The target is the molybdopterin synthase sulfur carrier subunit from Sphingobacteriaceae: MITLEFFAGLKDYFPAVMSLEEIPNDIGSLRRYLRGQKPLASALLEQCRFAVDDTFIDEDYRPHHGDIVLVIPPSSGG

The starting binder was a nanobody (VHH): QVQLQESGGGLVQAGGSLRLSCAASGSVRVGGRVGWYRQAPGKQREFVAISILGYEDYAGSVKGRFTISRDNAKNTVYLQMNSLEPEDTAVYYCNVIESSRYYWGQGTQVTVSA

Co-folded model of the target and the binder:
Amino acid sequence: MITLEFFAGLKDYFPAVMSLEEIPNDIGSLRRYLRGQKPLASALLEQCRFAVDDTFIDEDYRPHHGDIVLVIPPSSGG
Amino acid sequence: QVQLQESGGGLVQAGGSLRLSCAASGSVRVGGRVGWYRQAPGKQREFVAISILGYEDYAGSVKGRFTISRDNAKNTVYLQMNSLEPEDTAVYYCNVIESSRYYWGQGTQVTVSA
Repeated sequence: MITLEFFAGLKDYFPAVMSLEEIPNDIGSLRRYLRGQKPLASALLEQCRFAVDDTFIDEDYRPHHGDIVLVIPPSSGG
Repeated sequence: QVQLQESGGGLVQAGGSLRLSCAASGSVRVGGRVGWYRQAPGKQREFVAISILGYEDYAGSVKGRFTISRDNAKNTVYLQMNSLEPEDTAVYYCNVIESSRYYWGQGTQVTVSA
């Protein structure tokens, strides 16, 4: 299981903290999953960056059990 | 052991300012996601501010009045609170994510009188 934290406008679509029991293969899969759950957030999700601890992670990052993944929307223009 | 300690709370008149500090110790570092939350009597803990890798977000009720910052060398997170209102009265907690774990402070009381 992993934990997701959502910020700013993403909280219009997702709870601030959400758990996923099934660990996605990578961040790309996670983004697609989230778009499927809340299609109206798709444009915002396409512009989000992801981070674990103190590091931005890319689409190929493979989440580990217990990861807290931060979903960070663009600050402006994105 | 949980190693976050908030300070800087107290009683202040409406319109006043306070600066809260959250000192981290032990292996807990403040280089990643840091945040402030608050809980007023009879209410659930609510989001106040966060800072993540240069990104900042604030609750709508505090935007423009509160500023989160950090000093990595002192391993400390700050919350500058200006233009305080009675509705800001709460226990303020700092929260840090380190090595995929949540760390919470014990809280500092802020009381804003009319």

The site spanned the target's strand residues E5, I68, L70 and I72 and the loops around them, including F7, A8, D53 to F56, and P73. It thus offered both hydrophobic and acidic surface, and the nanobody met it with all three CDRs. Numbering runs sequentially along each chain and follows no antibody scheme.

All structures and effects of substitutions described here were computed, not measured. Each trial modified the incumbent, the best design so far, and was compared with it.

## Trial 1: I97->S

I97->S, in CDR3, ranked far worse. The binder's isoleucine had rested against target I68, and the serine variant could not be placed reliably on the target. Serine is small and polar, so it probably left that hydrophobic side chain poorly covered.

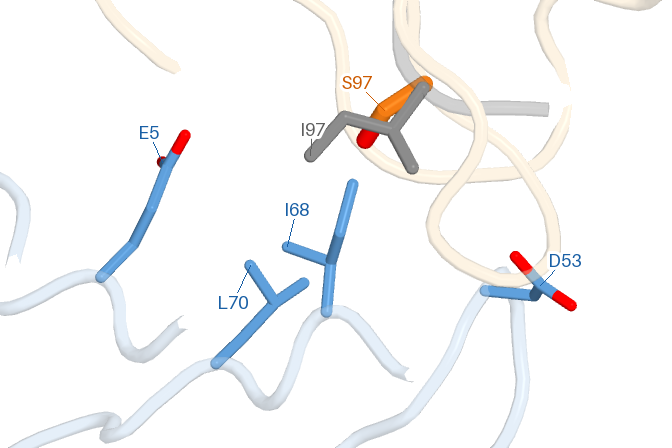
I97->S laid onto the incumbent's pose near target E5, D53, I68 and L70, with the old side chain gray, the new one orange and target residues blue. The close-ups each come from a single predicted structure, whose polar contacts are dashed; only those that persist from model to model count as bonds in the text.

## Trial 2: I97->N

With I97->N, predicted affinity decreased sharply, and the binding geometry became uncertain. Asparagine is closer to isoleucine in size, but its amide needs hydrogen-bond partners that the side chain of target I68 cannot provide.

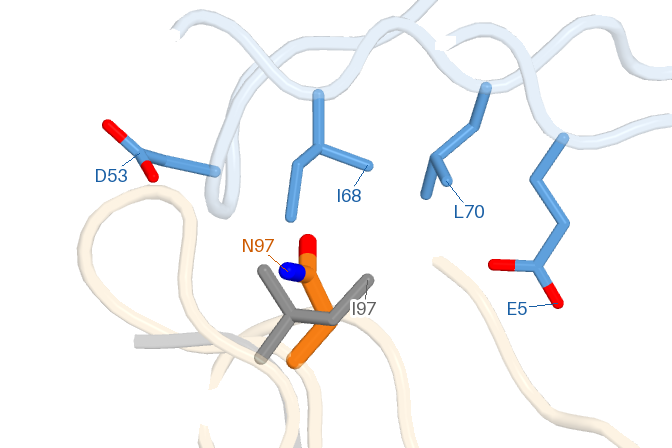
I97->N with target E5, D53, I68 and L70.

## Trial 3: Y102->K

Y102->K, also in CDR3, made a much poorer predicted binder. The tyrosine had hydrogen-bonded to target E5 while lying against both E5 and I68. Lysine could in principle pair with the glutamate, yet no dependable complex emerged. A flexible, charged chain may be a poor replacement for a ring that holds a hydroxyl in position.

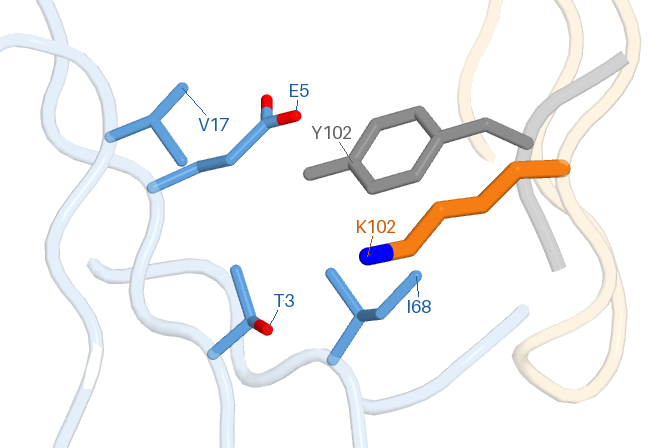
Y102->K laid onto the incumbent's pose near target T3, E5, V17 and I68.

## Trial 4: I97->K

I97->K was predicted to destabilize the complex severely, leaving no trustworthy binding mode. Although the target has acidic residues nearby, the binder's isoleucine had touched the nonpolar I68. Burying a charge there would probably be costly.

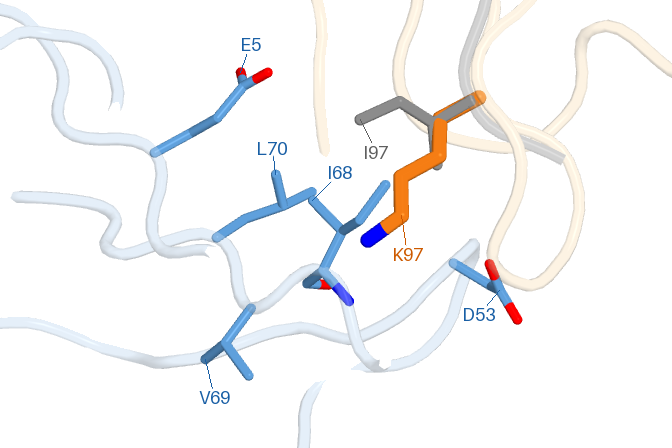
I97->K laid onto the incumbent's pose near target E5, D53, I68, V69 and L70.

## Trial 5: L53->I

L53->I, in CDR2, ranked far worse. The leucine had nestled against target D54, T55 and F56, whereas its isomer gave no well-defined complex. Hydrophobicity alone was evidently insufficient. Isoleucine branches at the beta carbon, right beside the backbone, which may disturb the loop or its fit.

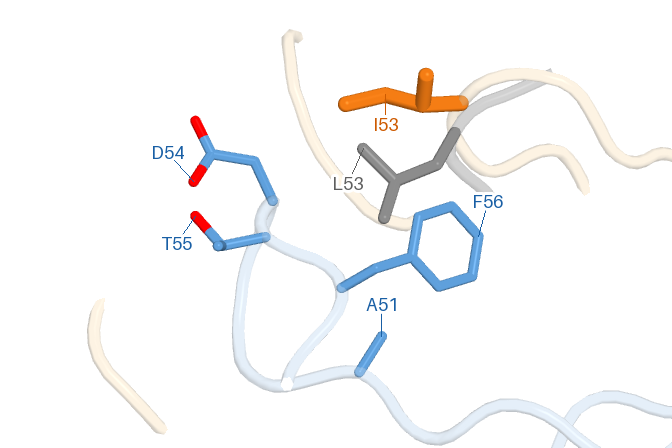
L53->I with target A51, D54, T55 and F56.

## Trial 6: I50->F + L53->S

Predicted affinity fell steeply with I50->F + L53->S, both in CDR2. Binder I50 had contacted target F7, and L53 the stretch from D54 to F56; the variant's placement was uncertain. Phenylalanine may have crowded the first contact, or serine underfilled the second. The pair could not separate these explanations.

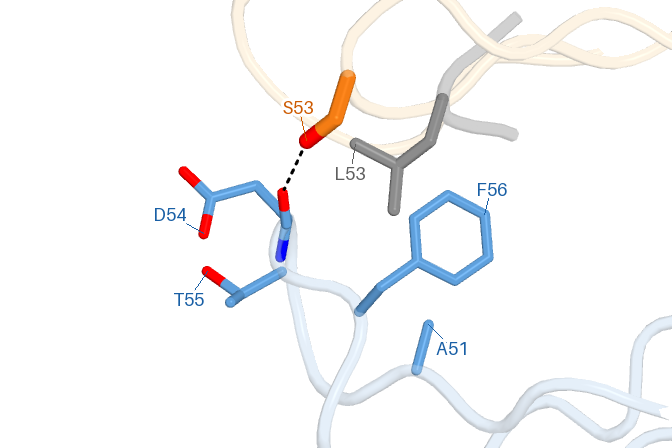
L53->S with target A51, D54, T55 and F56.

## Trial 7: L53->P

L53->P gave a far poorer predicted binder, with no settled position on the target. Proline restricts the backbone, removes its NH and lacks leucine's reach toward target D54, T55 and F56. As with isoleucine, altered loop shape was a plausible cause.

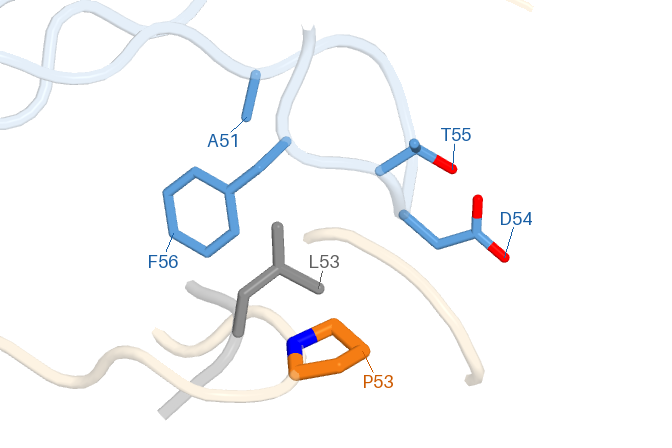
L53->P with target A51, D54, T55 and F56.

## Trial 8: I97->V + S100->H

The CDR3 pair I97->V + S100->H ranked worse. Valine kept the contact with target I68. Binder S100 had made a backbone hydrogen bond to target D53, whereas histidine lay against target G66 and D67 and hydrogen-bonded to D67. Either the smaller hydrophobe or the exchange of polar partners could have been responsible.

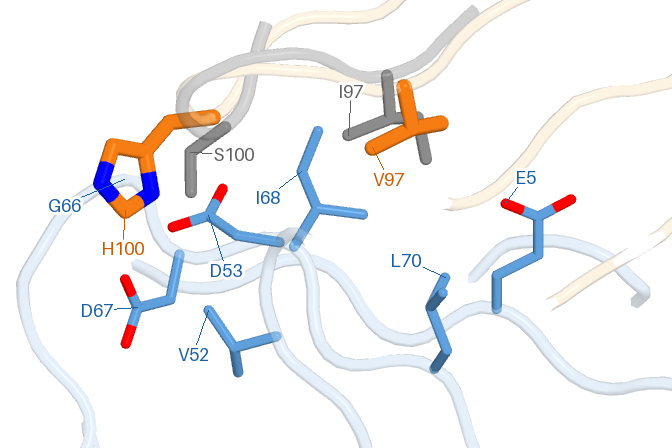
I97->V + S100->H with target E5, V52, D53, G66, D67, I68 and L70.

## Trial 9: Y55->M + S100->L

Y55->M + S100->L was predicted to destabilize the complex greatly. Binder Y55, in CDR2, had covered target I72, P73 and S75, while the backbone of S100 had bonded to target D53. The variant had no reliable binding geometry. Leucine may have unsettled the CDR3 loop, but methionine's part could not be distinguished.

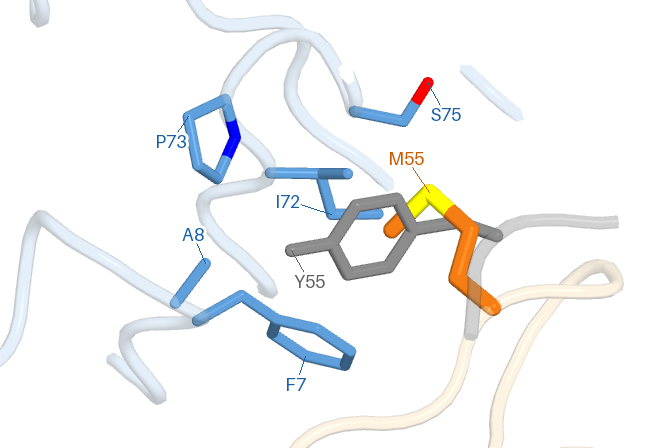
Y55->M with target F7, A8, I72, P73 and S75.

## Trial 10: Y55->Q

Y55->Q increased predicted affinity and became the incumbent. Glutamine kept the contacts with target I72 and S75 but gave up P73. Elsewhere, binder Y102 no longer lay closely against target E5. These losses did not explain the gain, though the result showed that position 55 could do without an aromatic ring.

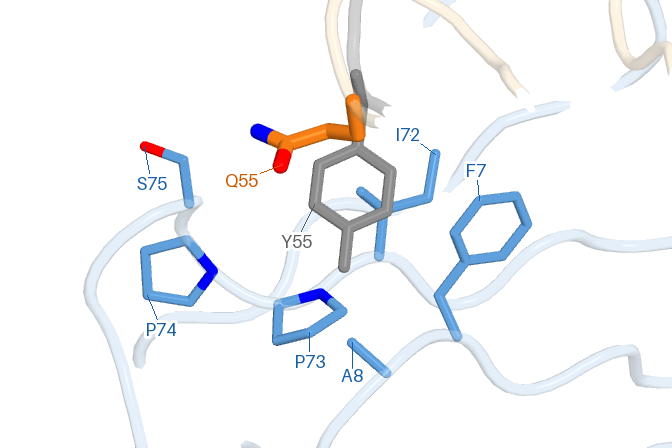
Y55->Q with target F7, A8, I72, P73, P74 and S75.

## Trial 11: I97->L

I97->L ranked about the same and was not kept. Leucine retained target I68 and also reached L70. Meanwhile, binder Q55 traded its contact with target I72 for a hydrogen bond to the P73 backbone, and binder S100 lost contact with target D67. Set beside serine, asparagine and lysine, this suggested that position 97 needed nonpolar bulk but allowed some freedom of shape.

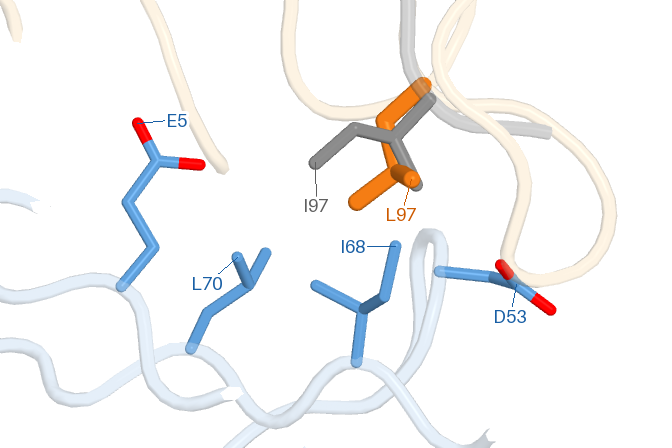
I97->L with target E5, D53, I68 and L70.

## Trial 12: G31->R

G31->R, in CDR1, produced a better predicted binder and was carried forward alongside Q55. Like the glycine before it, the arginine only grazed target D54, so no new contact accounted for the improvement. A positive charge near this acidic loop may have helped through longer-range attraction.

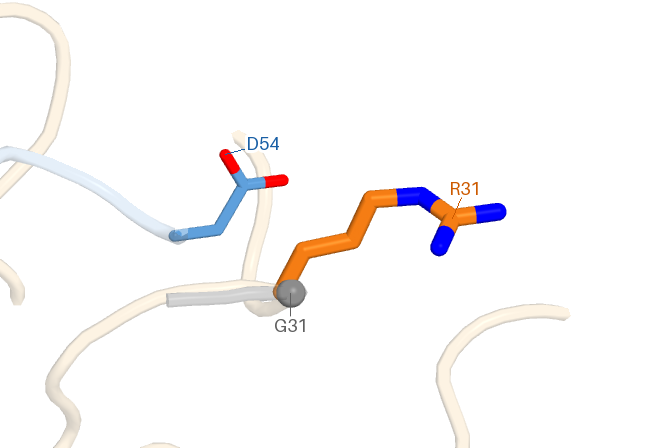
G31->R with target D54.

## Trial 13: S51->V

Predicted affinity decreased with S51->V, in CDR2. The serine had only brushed target F7, and valine made no consistent contact with the target. So small a loss hardly explained the outcome. The branched side chain may have disturbed its binder neighbors I50 and I52, which had both met F7 in the starting design.

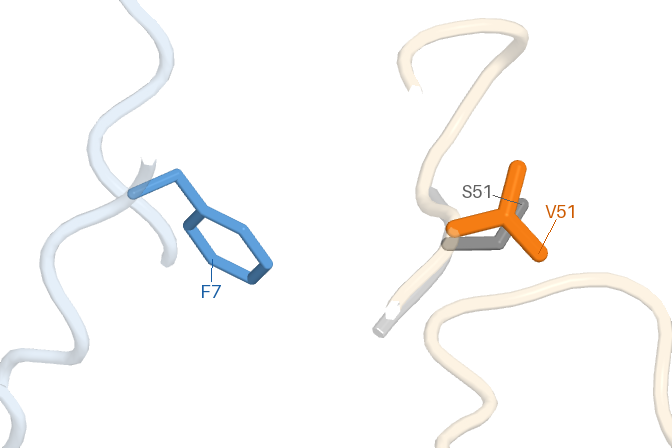
S51->V with target F7.

## Trial 14: L53->F

L53->F left predicted affinity essentially unchanged, and leucine stayed. In the incumbent, leucine touched target D54 and F56; phenylalanine kept both and added A51, T55 and I72. The broader footprint brought no advantage. Both residues branch at the gamma carbon, which may be why this position accepted them but not isoleucine or proline.

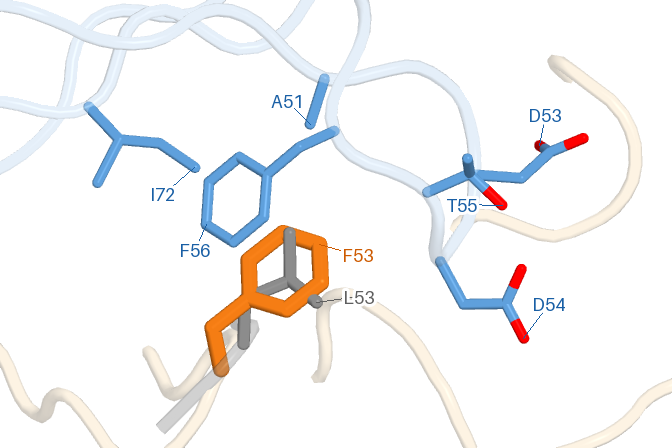
L53->F with target A51, D53, D54, T55, F56 and I72.

## Trial 15: D57->E + Y102->H

D57->E + Y102->H ranked far worse, and the arrangement of the complex became uncertain. Binder D57, in CDR2, had touched target F7 and A8, hydrogen-bonded to the A8 backbone and formed a salt bridge with K11. Binder Y102 had bonded to target E5 and rested on I68. Glutamate's extra length or histidine's shorter reach could each have broken a closely spaced interaction.

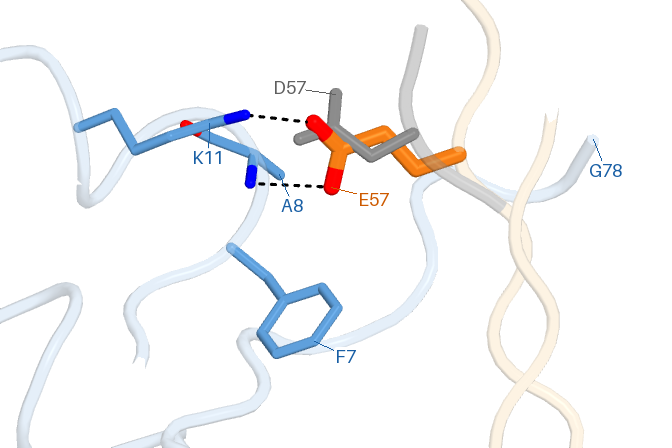
D57->E with target F7, A8, K11 and G78.

## Trial 16: Q55->F + E98->Y

Q55->F + E98->Y was predicted to stabilize the complex and became the incumbent. By this stage, binder Q55 touched target F7 and S75 and hydrogen-bonded to the P73 backbone. Phenylalanine instead lay against F7, I72 and P73, a nonpolar patch well suited to a ring. In CDR3, Y98 only skimmed target D53, as E98 had, but the substitution removed a negative charge beside that aspartate.

Elsewhere, binder R31 gained a salt bridge with target D54, binder L53 regained target T55, and binder I52 lost target F7. Better packing and reduced repulsion were both plausible, and neither substitution could be credited alone.

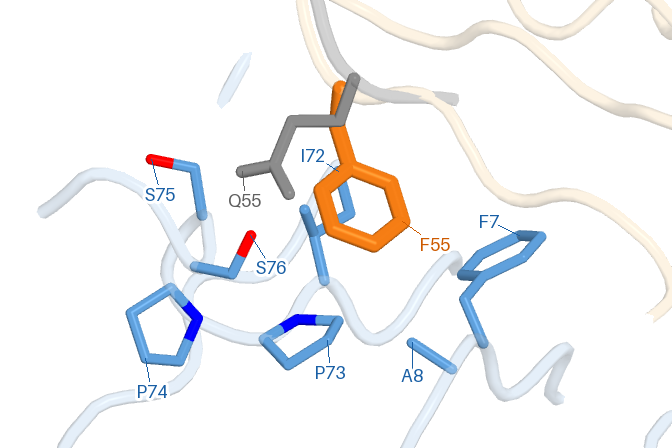
Q55->F with target F7, A8, I72, P73, P74, S75 and S76.

## The final design

The best design overall differed from the start by G31->R + Y55->F + E98->Y. It ranked far better than the starting nanobody, and its interface was predicted with confidence.

Its sequence was: QVQLQESGGGLVQAGGSLRLSCAASGSVRVRGRVGWYRQAPGKQREFVAISILGFEDYAGSVKGRFTISRDNAKNTVYLQMNSLEPEDTAVYYCNVIYSSRYYWGQGTQVTVSA

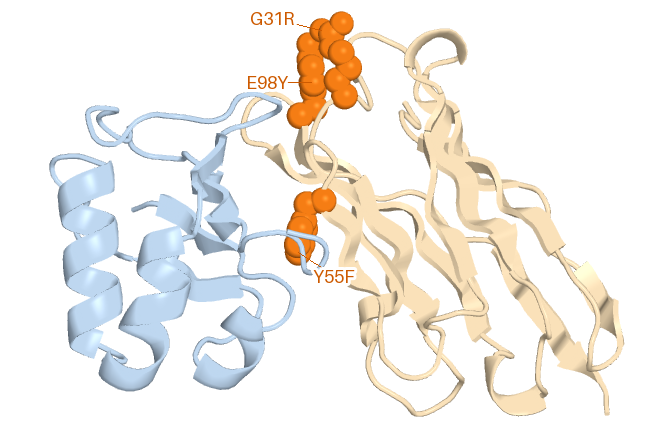
The whole final complex, with the target pale blue, the binder pale orange and side chains that differ from the start as orange spheres.

## What the target wants

The predictions favor hydrophobic cover for target F7, I68, L70 and I72. Binder I50, I52, F55 and I97 supplied much of it. Position 97 accepted isoleucine or leucine, and position 53, against target D54 to F56, accepted leucine or phenylalanine. Position 55 was more permissive: glutamine outranked tyrosine, and phenylalanine did better still in combination with Y98.

Around that core, the predictions favor matched polar partners. Binder R31 paired with target D54, and binder R33 and Y102 with target E5. Binder D57 engaged target K11 and the A8 backbone, while the backbones of binder S99 and S100 bonded to target D53. R33, I52 and S99 were never varied, so their roles rest on modelled contacts alone.

The predictions argue against polar or charged side chains at binder position 97, isoleucine or proline at 53, valine at 51 and lysine at 102. Substitutions at 50, 57 and 100 ranked worse only in pairs, so those warnings are less certain. Additional contacts were no guarantee of higher predicted affinity, which appeared to depend more on side-chain shape and charge.